# Replacing side chains in a minibinder against THEM4

The target was the acyl-coenzyme A thioesterase THEM4 from Halarsenatibacteraceae, or possibly one domain of it: MVEPGDDNMCFVCGEDNPISLNIEFEYDEEKDHVIANFMPDDKLSGYRDVMHGGLVSTLLDEAMAKAIRVKGWQAVTAEMKVRFLEPVRLDKKIVIKGRVQDKRRRIIETTAKLEGKMGKELARASAKFIIVNKNTGEGDGYDDE

The starting binder had 63 residues: ESLMERARRIAEEALRRAGPDAKTVTATLEDRRGRPRTVEVTLPSNDRPLLEQHAVGVAFMLL

Computed backbone of the complex, before any changes:
């Protein structure tokens, strides 16, 4: 049985998802964000020549999750706010950025945005993630000091 | 009830509560471990079918 949060059906990186986008994020140390370039093709249509909004939201969530992983944490999304500002057009390059804004104990606050030509903001998100005790065995939130 | 059916039900209820002219819907749902998750989706216009589509997608990601 596959639990929620397992990424075998992830639209962005899942090998079992036939529509996986295989998007690769890179960490920009100077700006302290992860960044990826992507050109949605017509297979991602939600409305004729516009990218499916659910997929836009998936890209934003993945950017925030990747920013968390770069910091060495494993976390799950607890709260997500998404604002769609402009349609994301197919066959036009977009830039996806995500970063950690703050961490307090087990709660990580993040932001992401999706930009088009000339840096025009097409969509943005903010989220709160909660750290899970998976990679360390003792958990990053343990207070052993 | 499948996760997609659950996500649609959550989104439809959130749309009903927000009203016909709303540009923002907010919902709280529980994941498989019973933890509360909160989602908020905002569009630049009150395109209700599009708002529903987006709300379903975000809810599904959090279930």
């Amino acid at each position: 049985m596959v639990e929620p949060g397992d990424d075998n059906m992830c639209f962005v990186c899942g090998e079992d998802n036939p529509i996986s986008l295989n998007i690769e994020f890179e960490y920009d140390e100077e700006k302290d964000h992860v960044i990826a370039n992507f050109m949605p093709d017509d297979k991602l249509s939600g409305y004729r020549d516009v990218m499916h909004g659910g997929l836009v939201s998936t890209l934003l969530d993945e950017a925030m999750a990747k920013a968390i992983r770069v910091k060495g944490w494993q976390a799950v999304t607890a709260e997500m706010k998404v604002r769609f500002l402009e349609p994301v057009r197919l066959d036009k390059k977009i830039v996806i950025k995500g970063r950690v804004q703050d961490k307090r104990r087990r709660i990580i606050e993040t932001t992401a945005k999706l930009e088009g030509k000339m840096g025009k903001e097409l969509a943005r998100a903010s989220a709160k993630f909660i750290i899970v005790n998976k990679n360390t065995g003792e958990g990053d939130g343990y207070d052993d000091e | 009830e499948s996760l997609m059916e659950r996500a649609r039900r959550i989104a439809e209820e959130a749309l009903r509560r927000a009203g016909p002219d709303a540009k923002t819907v907010t919902a709280t749902l529980e994941d498989r471990r019973g933890r509360p998750r909160t989602v908020e989706v905002t569009l630049p216009s009150n395109d209700r079918p599009l708002l529903e589509q987006h709300a379903v997608g975000v809810a599904f990601m959090l279930l």

The site centred on a target strand, V76 to F84, and a neighbouring helix carrying G53, S57, T58 and D61. The binder's second strand paired with the target strand through backbone hydrogen bonds, while its second helix rested against the target helix.

All structures and binding outcomes here were computed, and none was measured. Each design was built on the best one so far, called the incumbent, and compared with it. Replacements always refer to binder residues.

## Design 1: V58Q+M61A

On the binder's second helix, V58 grazed target S57, and M61 lay against S57, T58, D61 and M80. Here the replacements lowered predicted binding sharply. No reliable complex emerged. Alanine may have left a hollow where methionine had been, and glutamine may have been too long or polar.

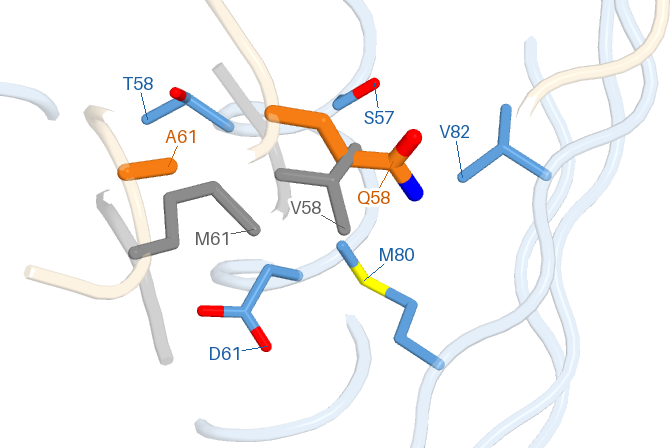
V58Q+M61A near target S57, T58, D61 and M80, with old side chains in gray, new ones in orange and target residues in blue. In every panel, a dashed line is a polar contact in that particular model; the text counts only contacts that most of the models share.

## Design 2: R35E+V41L

On the pairing strand, R35 touched target V76 and V41 touched F84. The pair made a likely poorer binder than the incumbent, and its placement was uncertain. Glutamate offers little to a hydrophobic neighbour, while leucine is bulkier than valine and less inclined to form strands. Either could have mattered.

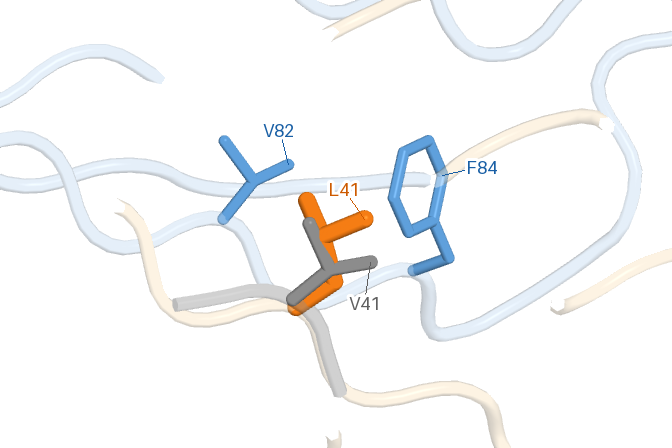
V41L beside target V82 and F84.

## Design 3: V41N+T42Y

Next to V41, binder T42 made backbone hydrogen bonds to target V82 and F84 and leaned on R83. Per the model, this pair severely impaired recognition. The binder found no convincing position. Losing two beta-branched residues, which favor extended backbones, may have loosened the strand.

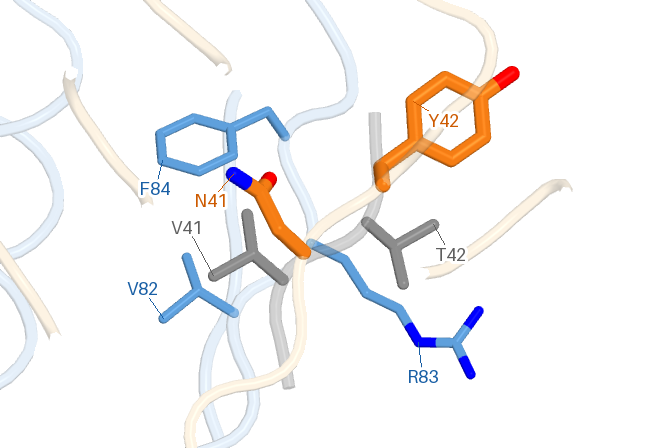
V41N+T42Y laid onto the earlier design's pose, near target V82, R83 and F84.

## Design 4: D31T+L43A

D31, on the binder's first strand, had no lasting target contact, while loop residue L43 rested on target F84. Under these replacements, the interface was expected to weaken. The docking was unresolved, but alanine plausibly covered too little of the aromatic ring.

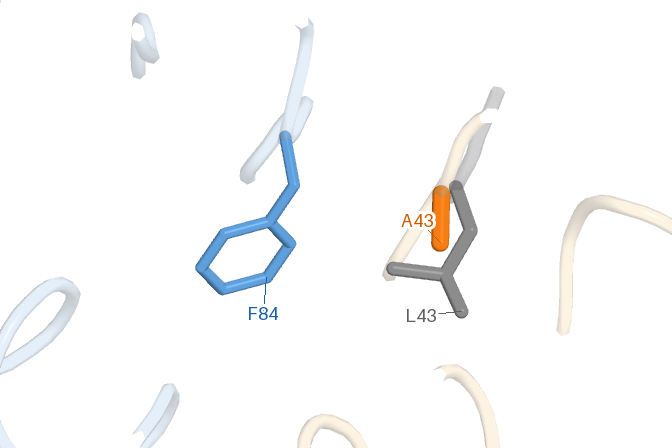
L43A beside target F84.

## Design 5: L43K+L62H

Two binder leucines changed: L43 against target F84, and L62, on the second helix, against T77. Here predicted binding fell, and no dependable pose remained. Both replacements put polar groups at positions that had made nonpolar contacts, a possible cost at either one.

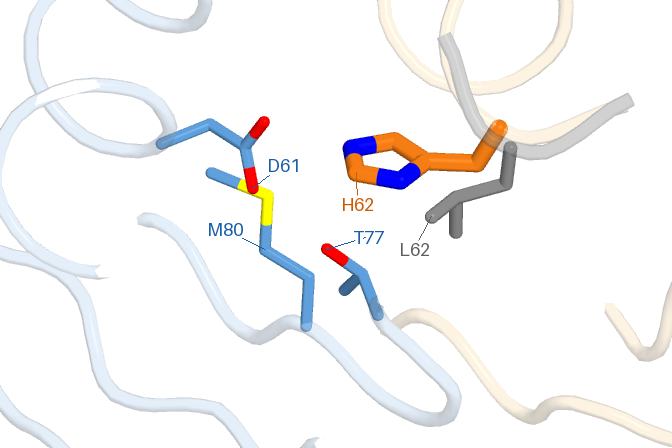
L62H laid onto the earlier design's pose, near target D61, T77 and M80.

## Design 6: R32Y+E40R

Binder R32 sat in a loop without regular target contact. E40 bonded through its backbone to target M80 and V82 and lay against K81. The result was likely a poorer binder than the incumbent, with no settled arrangement. Reversing the charge beside K81 may have turned attraction into repulsion.

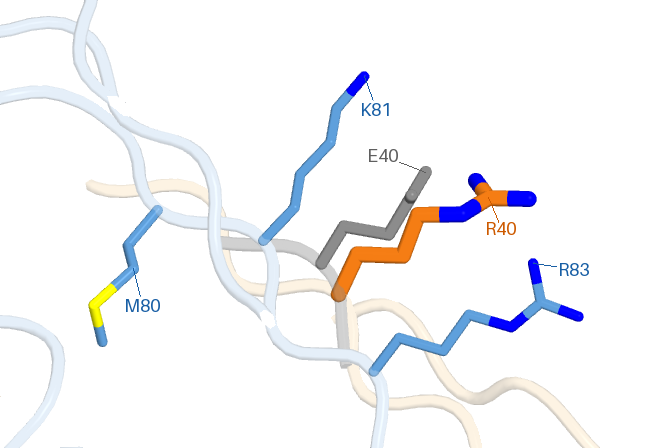
E40R near target M80, K81 and R83.

## Design 7: L62A+L63K

At the binder's C-terminus, L62 touched target T77, while L63 had no consistent partner. Per the model, recognition suffered greatly. The complex could not be placed reliably. Removing both leucines may have cost target contact or destabilized the end of the binder's helix.

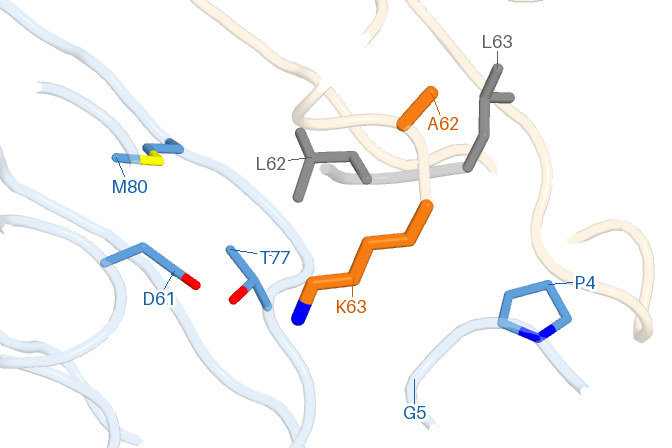
L62A+L63K laid onto the earlier design's pose, near target D61, T77 and M80.

## Design 8: T38G+E40R

Binder T38 formed backbone hydrogen bonds with target A78 and M80 and touched E79, and E40 continued the pairing beside K81. Under these replacements, the modelled interface became weaker and its geometry uncertain. Glycine may have made the strand too flexible. Both designs containing E40R lost ground, though neither tested it alone.

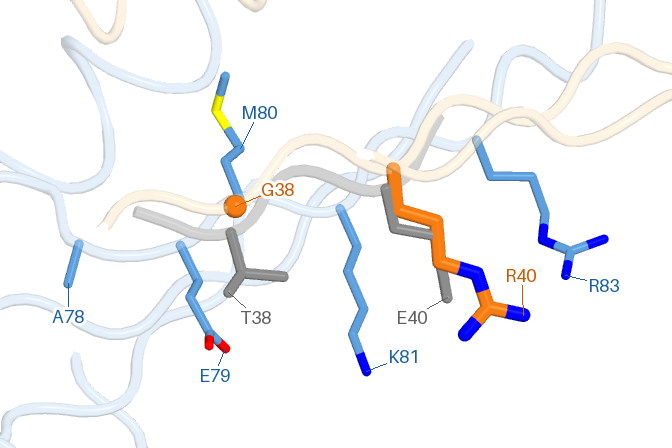
T38G+E40R along target A78, E79, M80, K81 and R83.

## Design 9: L43V+L63I

Binder L43 lay on target F84, and L63 made no persistent target contact. Here predicted binding held about steady, and the incumbent stayed. V43 still met F84, while I63 likewise lacked a partner. Set beside alanine and lysine, valine suggested that a medium-sized hydrophobic side chain sufficed at position 43.

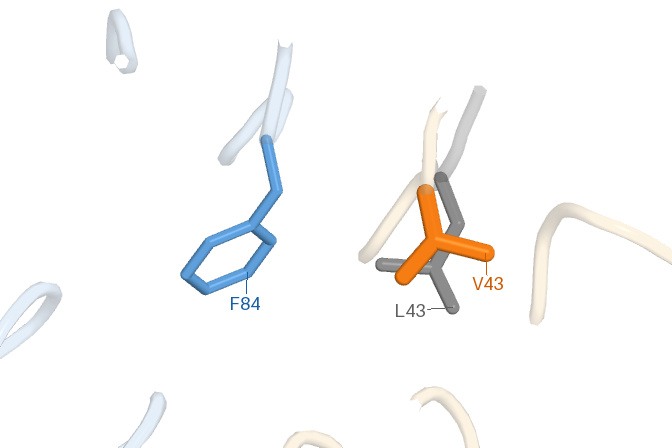
L43V beside target F84.

## Design 10: R33P+V41E

Binder R33 occupied a loop with no stable target contact, and V41 sat against target F84. This was likely a far poorer binder than the incumbent, and it yielded no trustworthy pose. A charge beside a phenyl ring is costly to bury, although proline may also have distorted the loop.

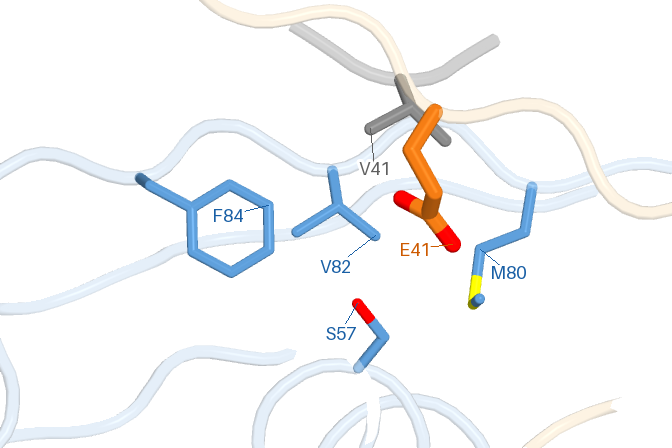
V41E among target S57, M80, V82 and F84.

## Design 11: T42R+M61E

Binder T42 paired with the target strand beside R83, and M61 touched S57, T58, D61 and M80. Per the model, recognition was badly impaired. No clear binding mode survived. In the old pose, each replacement would have approached a like charge: arginine near target R83, glutamate near target D61.

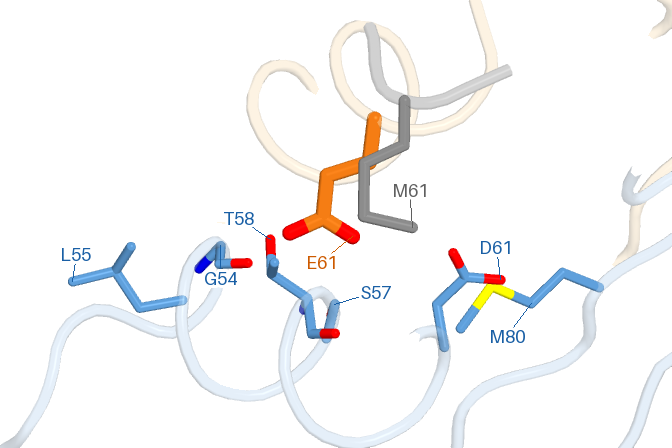
M61E laid onto the earlier design's pose, near target S57, T58, D61 and M80.

## Design 12: P36H+Q53A

P36, on the pairing strand, brushed target A78, and Q53, on the second helix, contacted target H52. Under this pair, a weaker interface was predicted, with the binder's position in doubt. Alanine may have fallen short of H52, or losing proline may have relaxed a useful backbone shape.

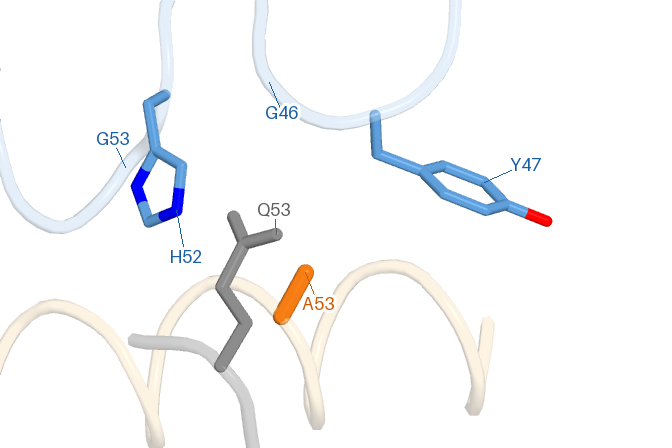
Q53A near target G46, Y47, H52 and G53.

## Design 13: R35W+T38V

Binder R35 touched target V76, and T38 paired with A78 and M80 beside E79. Here computed binding stayed roughly level, so the incumbent was retained. W35 left V76 and only skimmed target R106. V38 preserved threonine's contacts, suggesting that the branched shape mattered more than the hydroxyl.

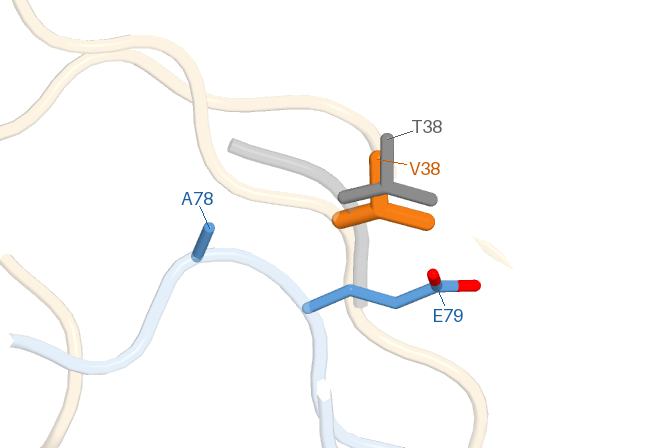
T38V beside target A78 and E79.

## Design 14: P44K+H54E

Binder P44, in a loop, grazed target F84 and L85, while H54, on the second helix, lay against G53 and F84. The pair gave a likely poorer binder than the incumbent, with no credible docking. Glutamate may have been a poor substitute for a ring against F84, and lysine may have loosened the loop.

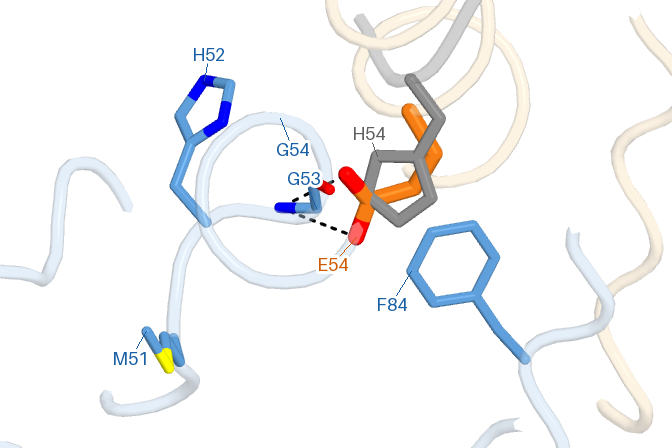
H54E near target H52, G53, G54 and F84.

## Design 15: R35F+L62M

Binder R35 rested on target V76, and L62 on T77. Per the model, these replacements greatly enhanced recognition, and both were carried forward in a new incumbent.

F35 touched both V76 and A78, and M62 kept the T77 contact, while binder R37 stopped packing against T77 and A78. A phenyl ring plausibly suited this small nonpolar patch better than charged arginine or larger tryptophan. Methionine's flexibility may also have helped, and the two effects were not separated.

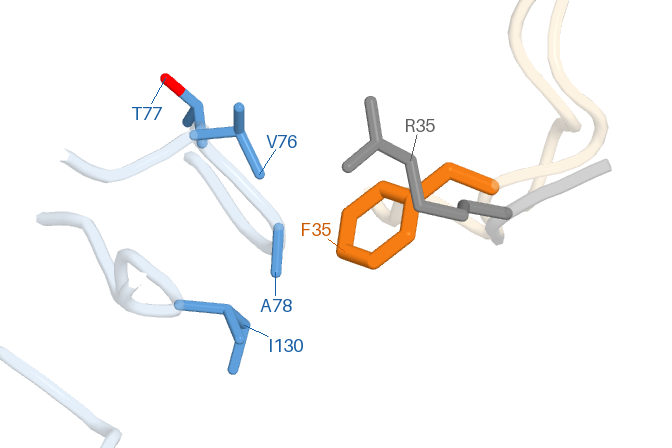
R35F near target V76, T77, A78 and I130, with the old binder laid onto the new pose.

## Design 16: T38R+V58Q

In the new incumbent, T38 still paired with target A78 and M80, and V58 lightly touched G53, G54 and S57. Under these replacements, the interface was predicted to become much weaker. No firm pose was found. Arginine gave up the branched shape at 38, and glutamine may again have fitted poorly against the target helix.

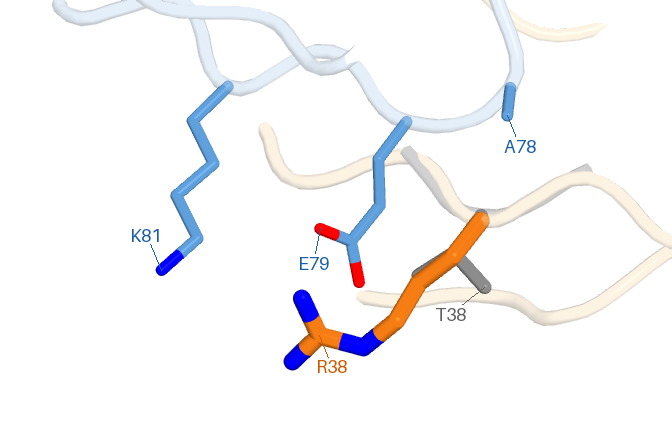
T38R near target A78, E79 and K81.

## Design 17: Q53E+L63I

Binder Q53 now lay against target G46, while L63 still had no regular contact. Here predicted binding rose, and this design became the incumbent with both replacements.

E53 packed against target Y47 and H52 and hydrogen-bonded to H52, although binder M62 lost its contact with T77. A carboxylate is a good acceptor for a histidine donor. Since I63 gained no contact and had appeared in the neutral design 9, Q53E was the likelier cause, though it was never tested alone.

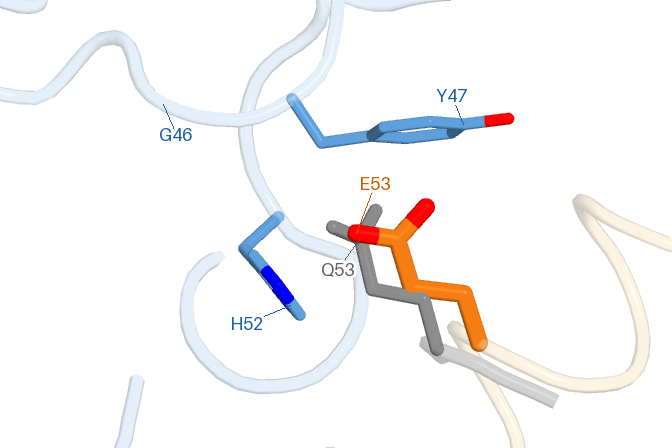
Q53E near target G46, Y47 and H52.

## Design 18: F35R+E40Q

Binder F35 now covered target V76, A78 and I130, and E40 paired with M80 and V82 beside K81. The result was likely a poorer binder than the incumbent.

R35 touched target V76 and Y142, and Q40 kept glutamate's contacts, but the pose shifted. Binder M62 regained T77, while H54 lost a hydrogen bond to the target's G53 backbone and V58 lost contact with F84. Reduced nonpolar coverage and the missing charge near K81 could each have contributed.

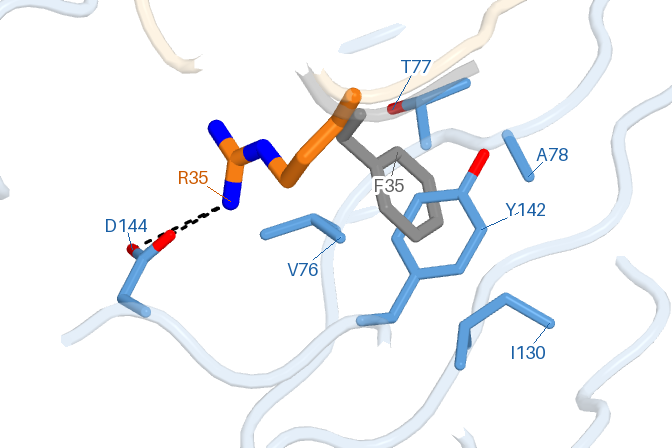
F35R near target V76, A78, I130 and Y142.

## Design 19: T38F+F60V

Binder T38 held its backbone bonds to target A78 and M80, while F60, on the second helix, had no sustained target contact. Per the model, recognition was strongly impaired, and the pose became unreliable. A ring at 38 may have crowded the pairing, or shrinking F60 may have disturbed the binder's own fold.

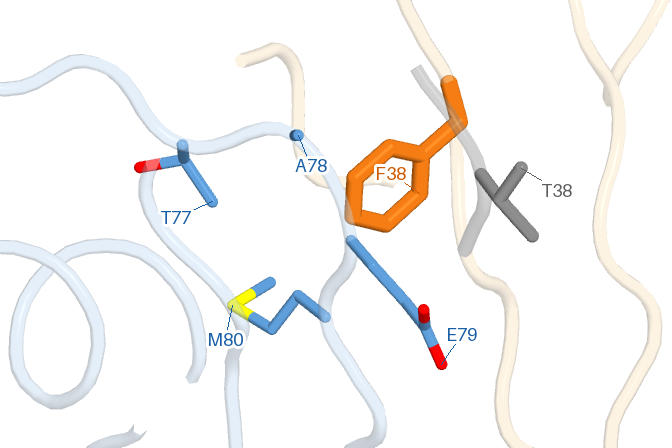
T38F laid onto the earlier design's pose, near target T77, A78, E79 and M80.

## The resulting binder

Design 17 was the best overall. It carried R35F+Q53E+L62M+L63I and was predicted to bind far better than the start, with a confidently modelled interface.

Its sequence was: ESLMERARRIAEEALRRAGPDAKTVTATLEDRRGFPRTVEVTLPSNDRPLLEEHAVGVAFMMI

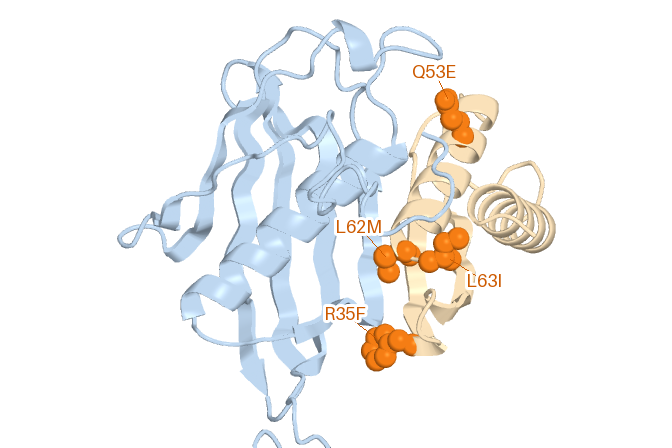
The final complex, with the target in pale blue, the binder in pale orange and side chains that differ from the start as orange spheres.

## What this target wants from a binder

The predictions favored a binder strand paired with target A78, M80, V82 and F84 through positions 38, 40 and 42. Small beta-branched residues suited 38, while threonine at 42 and glutamate at 40, beside target K81, remained the preferred choices.

Around that strand, they favored nonpolar coverage. Phenylalanine at 35 covered target V76, A78 and I130. Binder V41, L43, H54 and V58 gathered around target F84, with valine also tolerated at 43. M61 lay against target S57, T58 and M80, and M62 ended up on M80 too. The favored polar contacts were E53 to target H52 and H54 to the backbone of target G53.

Designs fared worse in the predictions when they placed charged or strongly polar replacements around F84, put like charges near K81, R83 or D61, introduced glycine or bulky residues at 38, or cut 43, 61 or 62 down to alanine. Because every design changed two residues, these preferences remain inferences about the individual positions.